Mutating a nanobody against a sturgeon zona pellucida protein

The target is the zona pellucida sperm-binding protein 1/4 Ig-like domain-containing protein of Acipenser ruthenus.

Target sequence: MMLKVPKDEFIDLTIKFLVVDANGRYVFAEHIASQCKYSVKKDLDESWLFETAYDGCYVQMEGNQASLQVVLLATAADGRIEITENVPVKCIITTDVEPHPTDYPMNRFTMGDPLYC

Starting nanobody, numbered sequentially along the chain: QVQLVETGGGLVQAGGSLRLSCAASGNNVSDSINGWYRQAPGKQRELVAAILSRGNIKYADSVQGRFTISRDNAKNAVYLQMNSLTPEDTAVYFCNALDPLADEDDDDYNYWGQGTQVTVSS

The predicted pose of the binder on its target:
């Protein structure tokens, strides 16, 4: 499962990802990445990329649908939180379709798209 | 070092109100993700309310419309106004702060207060 944020969305801001546990607790994905099978990095095109295995922490499996509640943070260099966006990442796993990276919507501050795979 | 201290807990009748206060030191509440969590006996600690940013506030479904989270940057404090209380709101309430500037190798990114007891009698 992956969420990709194009480099042009948040000029001069640092992107961080929160995940939400089963009790609604917010945790920084980068602080638990190694134990939770997450990857938080810049991709080759300098986009921000969040990835998780389907058995990563807090990934909910319901039939062939995987879901994870993510919050996108954009912070200034002084630590001020400028933007927050709730991102319900959802993937439908099918045997006939090769999984591909989920694109971030081109609408800069509109998140809530149903599928990030 | 960041420290969080909760006050304002106590015993209240059902239908009553309480206001919890979280005094923070060693950080700026405006530069953190602030939350209130609660833990009832035999249950896990659960989200009550969080301020993710200015204008982005999340409430648990069970408290929506009854509770209001706020913060005062000048006093470096976070508040929880609790109205229309029921016995099901009985729990220890914890203030939480997440530091978005903490590096991935830093153990000091997630801070909790000691908790304040709220008891709602029928």
């Amino acid at each position: 499962m992956m969420l990709k944020v194009p480099k042009d969305e948040f000029i001069d801001l640092t992107i961080k990802f929160l995940v939400v546990d089963a009790n609604g607790r917010y945790v920084f994905a980068e602080h638990i990445a190694s134990q939770c099978k997450y990857s938080v990095k810049k991709d080759l095109d300098e986009s921000w990329l969040f990835e998780t295995a389907y058995d990563g922490c807090y990934v909910q499996m319901e039939g062939n649908q995987a879901s994870l509640q993510v919050v996108l943070l954009a912070t200034a260099a002084d630590g001020r939180i400028e933007i927050t966006e709730n991102v319900p990442v959802k993937c439908i796993i099918t045997t006939d379709v090769e999984p591909h990276p989920t694109d971030y919507p081109m609408n800069r501050f509109t998140m809530g798209d149903p599928l990030y795979c | 070092q960041v420290q969080l201290v909760e006050t304002g807990g106590g015993l209240v009748q059902a239908g009553g109100s309480l206001r919890l206060s979280c005094a923070a030191s060693g950080n700026n509440v405006s530069d953190s993700i602030n939350g209130w969590y609660r833990q009832a006996p035999g249950k896990q600690r659960e989200l009550v309310a969080a301020i993710l940013s200015r204008g982005n506030i999340k409430y648990a479904d069970s408290v929506q419309g009854r509770f209001t989270i706020s913060r005062d940057n000048a006093k470096n404090a976070v508040y929880l106004q609790m109205n229309s209380l029921t016995p099901e709101d009985t729990a220890v309430y914890f203030c939480n702060a997440l530091d978005p500037l903490a590096d991935e190798d830093d153990d000091d990114y997630n801070y909790w207060g000691q908790g304040t007891q709220v008891t709602v009698s029928s």

All structures and changes in binding described here are computed predictions, not measurements.

Q: What do the binder mutations D31G and Y109S do? D31 grazes target D78, G79 and R80, while Y109 rests on target H31.

A: The pair is predicted to be harmful and is dropped. No reliable binding pose emerges. Losing the ring against target H31 may contribute, as may the flexibility of glycine.

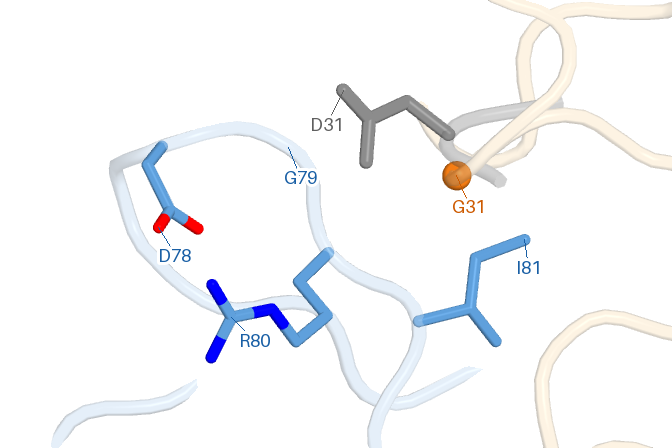
D31G overlaid on the earlier pose, with the old side chain gray, the new residue orange and target D78, G79, R80 and I81 blue. Here and below, any dashes link polar atoms that lie close in one sampled model; the text counts only contacts that most of the models share.

Q: What about D31T, S32F and P100M? Binder D31 and S32 skim the target's D78–I81 loop, and P100 packs against target F28, T75 and I81.

A: This variant is predicted to bind far worse than the start. It cannot be placed with confidence, perhaps because the bulkier residues crowd that loop.

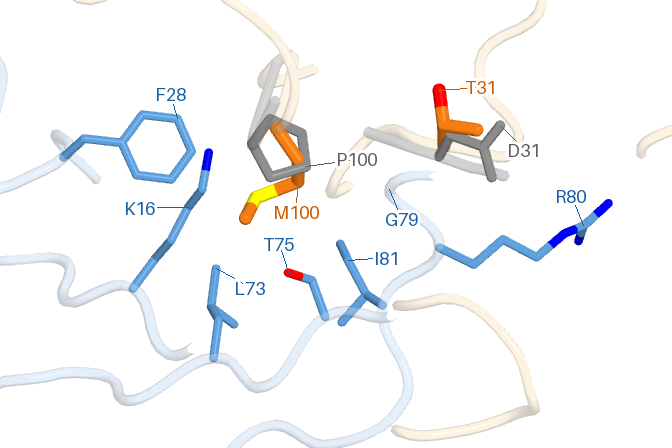
P100M and D31T with target F28, T75, G79 and I81.

Q: How do L52F, N56M and L101F fare? Binder L52 touches target Y26, V71 and T84, N56 hydrogen-bonds to target T84, and L101 lies on target G79.

A: The modelled interface deteriorates sharply, leaving no trustworthy pose, so the start is retained. Methionine cannot replace asparagine's hydrogen bond, and the rings may fit poorly where the leucines sit.

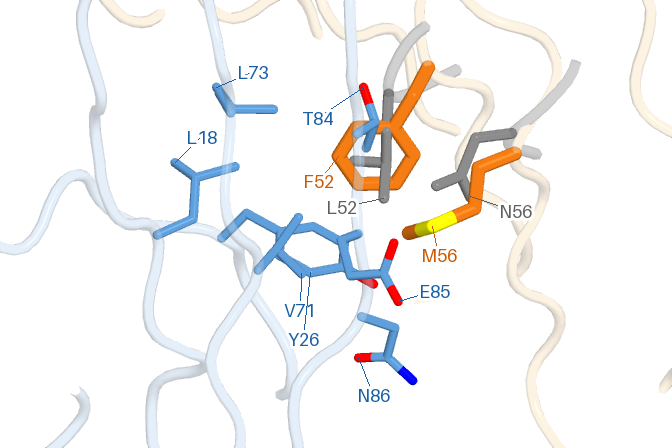
L52F and N56M with target Y26, V71, T84 and N86.

Q: What follows from D31E, E104P and Y109A? Binder D31 brushes the target loop around G79, E104 meets target E30, and Y109 meets target H31.

A: Together they are predicted to be very harmful and are discarded. With no dependable pose, the cause is uncertain, though removing the tyrosine ring is again a candidate.

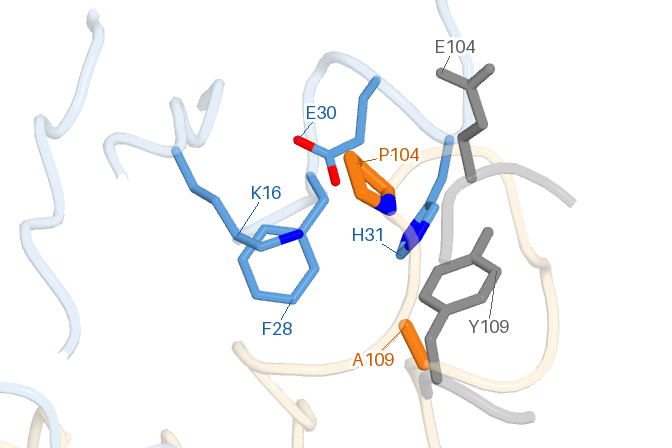
E104P and Y109A overlaid on the earlier pose, with target F28, E30 and H31.

Q: And N56R with Y109H? Binder N56 bonds to and packs against target T84, while Y109 leans on target H31.

A: The variant is predicted to bind far worse than the start, and its placement is uncertain. Both new residues can form hydrogen bonds, so size and geometry may matter more than polarity alone.

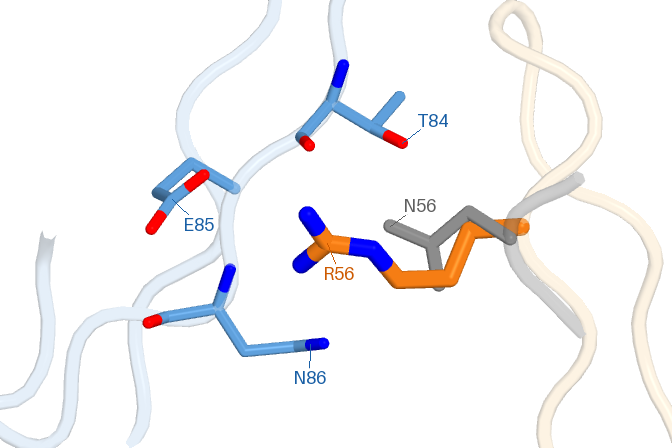
N56R overlaid on the earlier pose, with target T84, E85 and N86.

Q: What happens with L52G, L98A and Y109R? Binder L52 covers target Y26, V71 and T84, L98 covers target Y26 and F28, and Y109 contacts target H31.

A: The modelled interface deteriorates severely, and the start remains the best design so far. No convincing pose forms, plausibly because much of the nonpolar surface facing the target's aromatic rings is gone.

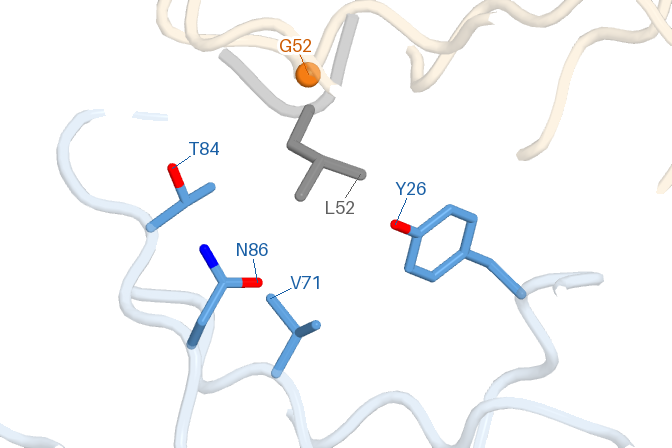
L52G overlaid on the earlier pose, with target Y26, V71 and T84.

Q: What is the effect of D31I and N110D? Binder D31 only skims target D78, G79 and R80, and N110 has no lasting contact.

A: The pair is predicted to be helpful and is carried forward. I31 finds no steady partner, but D110 forms a salt bridge with target R25. Binder Y37 gains a hydrogen bond to the target G24 backbone, L98 trades target Y26 for L18, and I33 loses its packing. Pairing an acid with the arginine is a plausible reason for the gain, although neither mutation is tested alone.

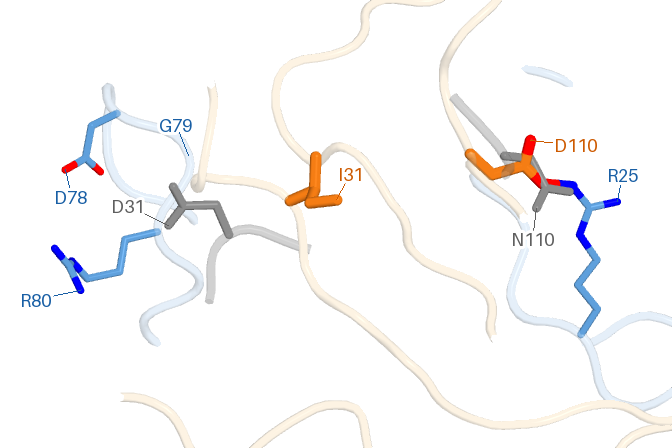
D31I and N110D with target R25, D78, G79 and R80.

Q: How does this design respond to S30A and L101N? Binder S30 sits against target G79, and L101 against target D78 and G79.

A: It is predicted to bind far worse, so the pair is dropped. Altering two contacts with one loop at once may loosen the hold, but there is no reliable pose to confirm that.

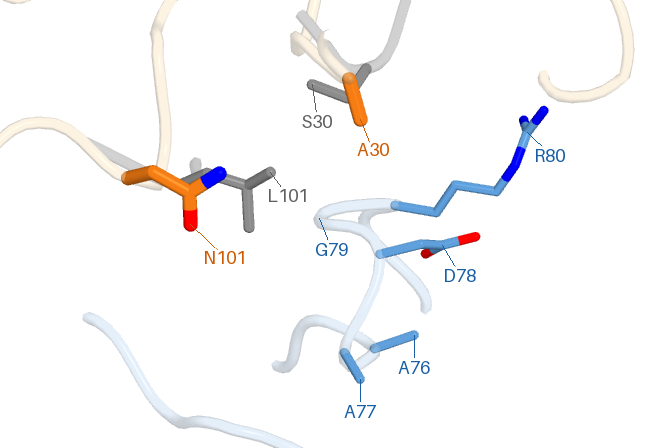
L101N and S30A with target D78, G79 and R80.

Q: What do S30L, L52A and N56S bring? Binder S30 touches target G79, L52 now rests on target L18, Y26 and V71, and N56 hydrogen-bonds to target N86.

A: They are predicted to be very harmful and are not kept. The binder has no clear placement, possibly because alanine and serine are too short to reach the target's strands.

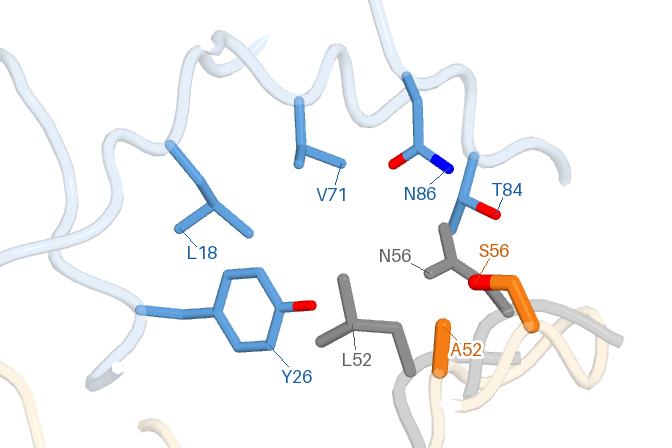
L52A and N56S overlaid on the earlier pose, with target L18, Y26, V71 and N86.

Q: What about K58N, P100V and E104P? Binder K58 grazes target V20, G24 and Y26, and P100 touches target I81. E104 makes a backbone hydrogen bond with target E30, with their negative charges close together.

A: The modelled interface improves, making this the best design so far. N58 hydrogen-bonds to target Y26, V100 nestles among target L73, T75, G79 and I81, and P104 makes a backbone hydrogen bond to target H31. Binder D106 also takes over from D103 in bonding to that histidine. New hydrogen bonding, fuller nonpolar packing and relief of repulsion could each contribute. E104P also appears in round 4, so it is evidently tolerated in some combinations.

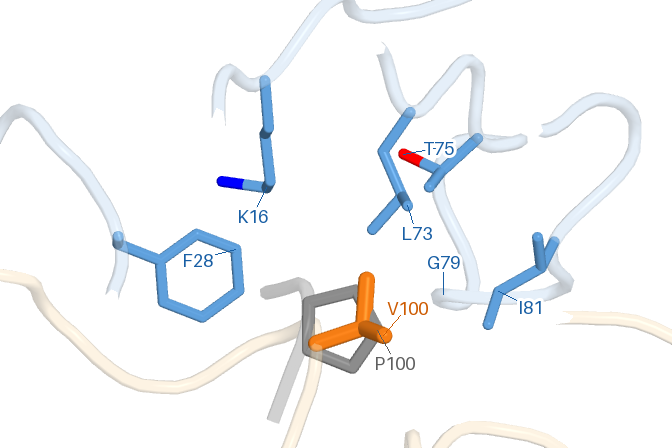
P100V with target L73, T75, G79 and I81.

Q: How do D99L, L101F and D110S fare? Binder D99 brushes target F28, L101 lies on target G79, and D110 pairs with target R25.

A: The variant is predicted to bind far worse and is set aside. No credible pose is found. Serine cannot keep the salt bridge, which may be part of the cost.

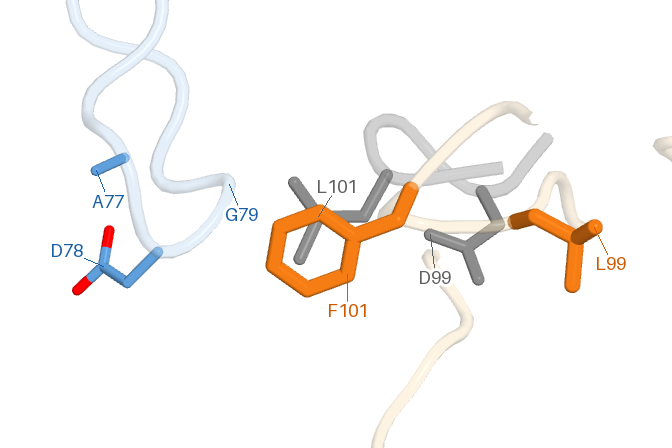
L101F and D99L overlaid on the earlier pose, with target A77, D78 and G79.

Q: What follows from P104Q, D106Q and Y109L? Binder P104 and D106 make backbone hydrogen bonds to target H31, and Y109 packs against target V27, F28 and H31.

A: The modelled interface deteriorates greatly, with no settled pose, and the mutations are dropped. Losing proline may relax the binder's CDR3 loop, while leucine lacks tyrosine's flat face.

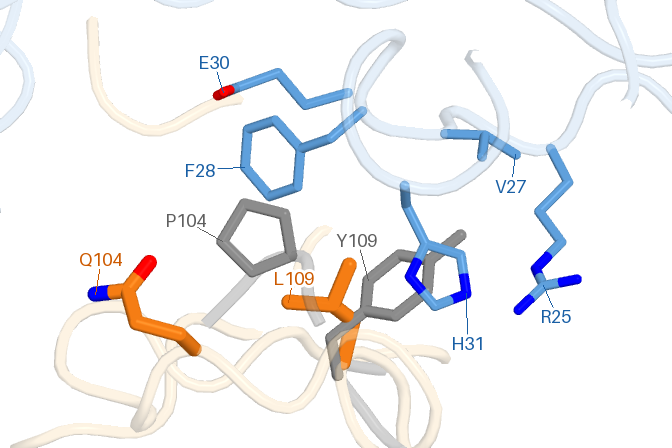
Y109L and P104Q overlaid on the earlier pose, with target V27, F28 and H31.

Q: And L52F, L98K and V100A? Binder L52 and L98 share target Y26, L98 also meets target F28, and V100 touches target L73, T75, G79 and I81.

A: This set is predicted to be very harmful and is discarded. The pose is unresolved, but adding bulk, introducing a charge and shortening a side chain could each disturb this largely nonpolar patch.

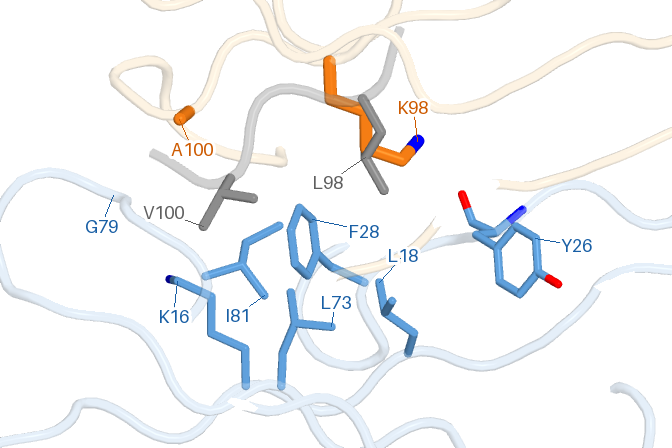
V100A and L98K overlaid on the earlier pose, with target Y26, F28, L73 and I81.

Q: What do I31L and Y109F do? Binder I31 now touches target G79, and Y109 lies against target V27, F28 and H31.

A: The variant is predicted to bind worse and is not kept. L31 has no stable contact, F109 only grazes target Y26, and binder D106 loses its bond to target H31, although binder W112 gains packing on target R25. Tyrosine's hydroxyl may help seat the ring, but I31L could share the blame.

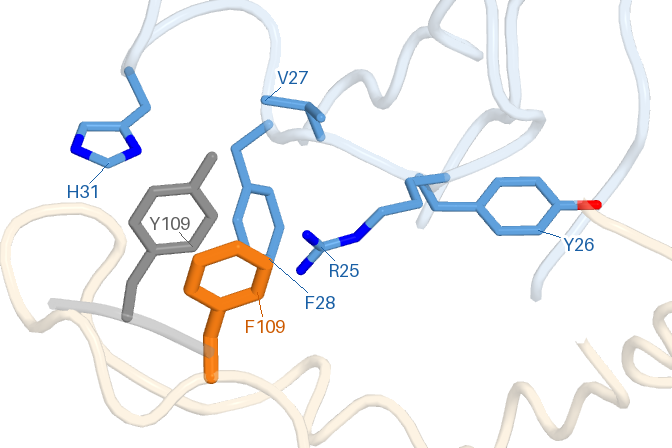
Y109F with target Y26, V27, F28 and H31.

Q: What happens with A50S and D99M? Binder A50 sits on target Y26, and D99 lightly touches target F28.

A: The modelled interface deteriorates sharply, so the pair is dropped. S50 gains a hydrogen bond to target Y26, and M99 still only skims target F28. The pose shifts, bringing binder V29 and S30 into new contacts with the target's G79–I81 stretch, while binder N58, L101 and P104 lose contacts with target Y26, G79 and H31, respectively. Serine may compete with N58 for the tyrosine, so an added hydrogen bond need not be a net gain.

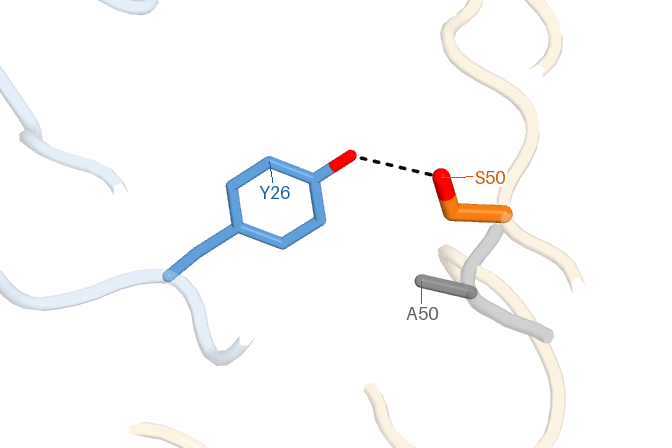
A50S with target Y26.

Q: What is the effect of L101N and D103G? Binder L101 rests on target G79, and D103 has no steady partner.

A: The variant is predicted to bind better and becomes the best design so far. N101 keeps the packing and adds a hydrogen bond to the target G79 backbone. G103 brushes target H31, and binder N56 gains a bond to the target T84 backbone. An amide suits the exposed backbone of a glycine, yet L101N is also in the unfavorable pair of round 8. Any benefit probably depends on context, perhaps including flexibility from G103.

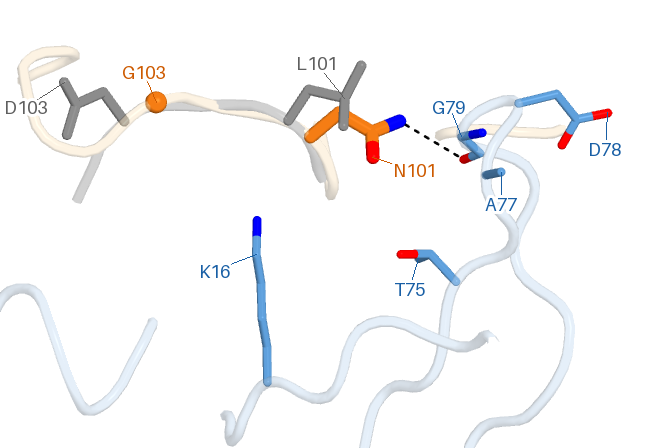
L101N and D103G with target A77, D78 and G79.

Q: What about I31D and S32N? Binder I31 now only grazes target G79, R80 and I81, and S32 grazes target I81.

A: The pair is predicted to be harmless but offers no clear gain, and is not adopted. The same faint contacts remain, and binder I33 gains packing on target Y26. Since aspartate can return here, D31I seems the less likely source of the gain in round 7.

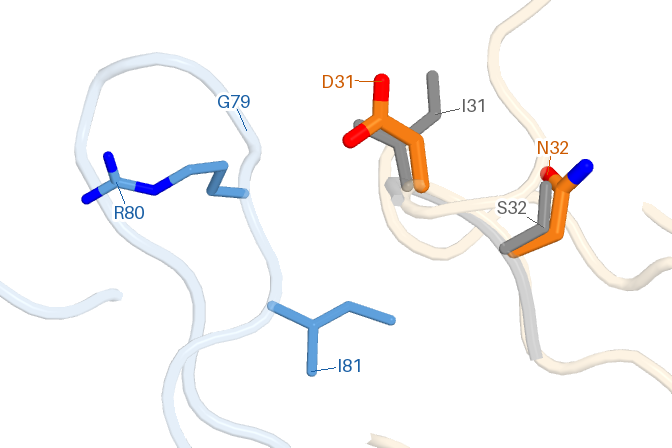
I31D and S32N with target G79, R80 and I81.

Q: How do A50L, L52M and D110E fare? Binder A50 and L52 pack against target Y26, L52 also reaches target V71 and T84, and D110 pairs with target R25.

A: They are predicted to be very harmful and are discarded. No reliable pose remains. Each mutation keeps the chemical class but lengthens the side chain, which suggests that at least one site has little spare room.

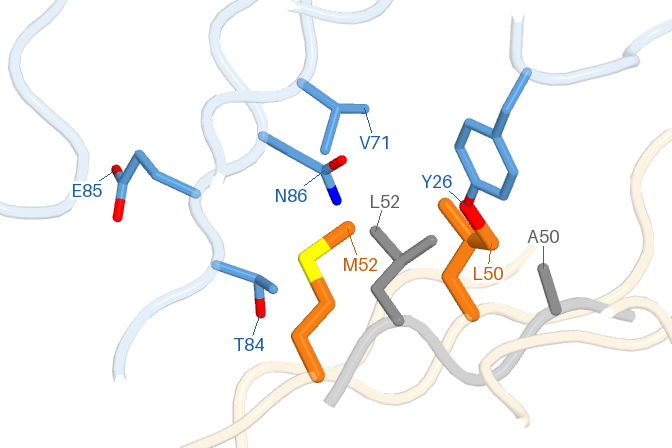
L52M and A50L with target Y26, V71 and T84.

Q: Which design is best overall?

A: It is the design from round 16, which carries D31I, K58N, P100V, L101N, D103G, E104P and N110D. It is predicted to bind far better than the start, with a confidently modelled interface.

Final sequence: QVQLVETGGGLVQAGGSLRLSCAASGNNVSISINGWYRQAPGKQRELVAAILSRGNINYADSVQGRFTISRDNAKNAVYLQMNSLTPEDTAVYFCNALDVNAGPDDDDYDYWGQGTQVTVSS

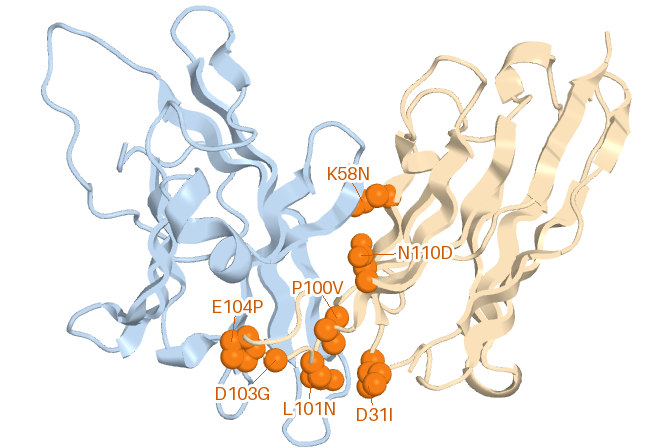
The whole final complex, with the target pale blue, the binder pale orange and side chains that differ from the start as orange spheres.

Q: What does this target want from a binder?

A: The predictions favor closely fitted packing: a small A50 and an aliphatic L52 on target Y26, L98 across target Y26 and F28, a compact V100 against target L73 and I81, and aromatic Y109 on target F28 and H31.

Around this patch they favor short polar side chains. Binder D110 pairs with target R25, S53 and N56 bond to target T84, N56 and N58 to target N86, N58 also to target Y26, and N101 to the target G79 backbone. In the framework, binder Y37 and the L47 backbone bond to target G24 and N23, respectively. Binder positions 31 and 32 appear more forgiving.

The predictions disfavor replacing binder A50, L52, N56, L98, Y109 or D110, in several cases even with similar residues. Those mutations all come in combinations, so their individual costs are inferred. Overall, the models argue against crowding or hollowing out the packing on target Y26 and F28, placing an acid beside target E30, and giving up the short acidic partner of target R25.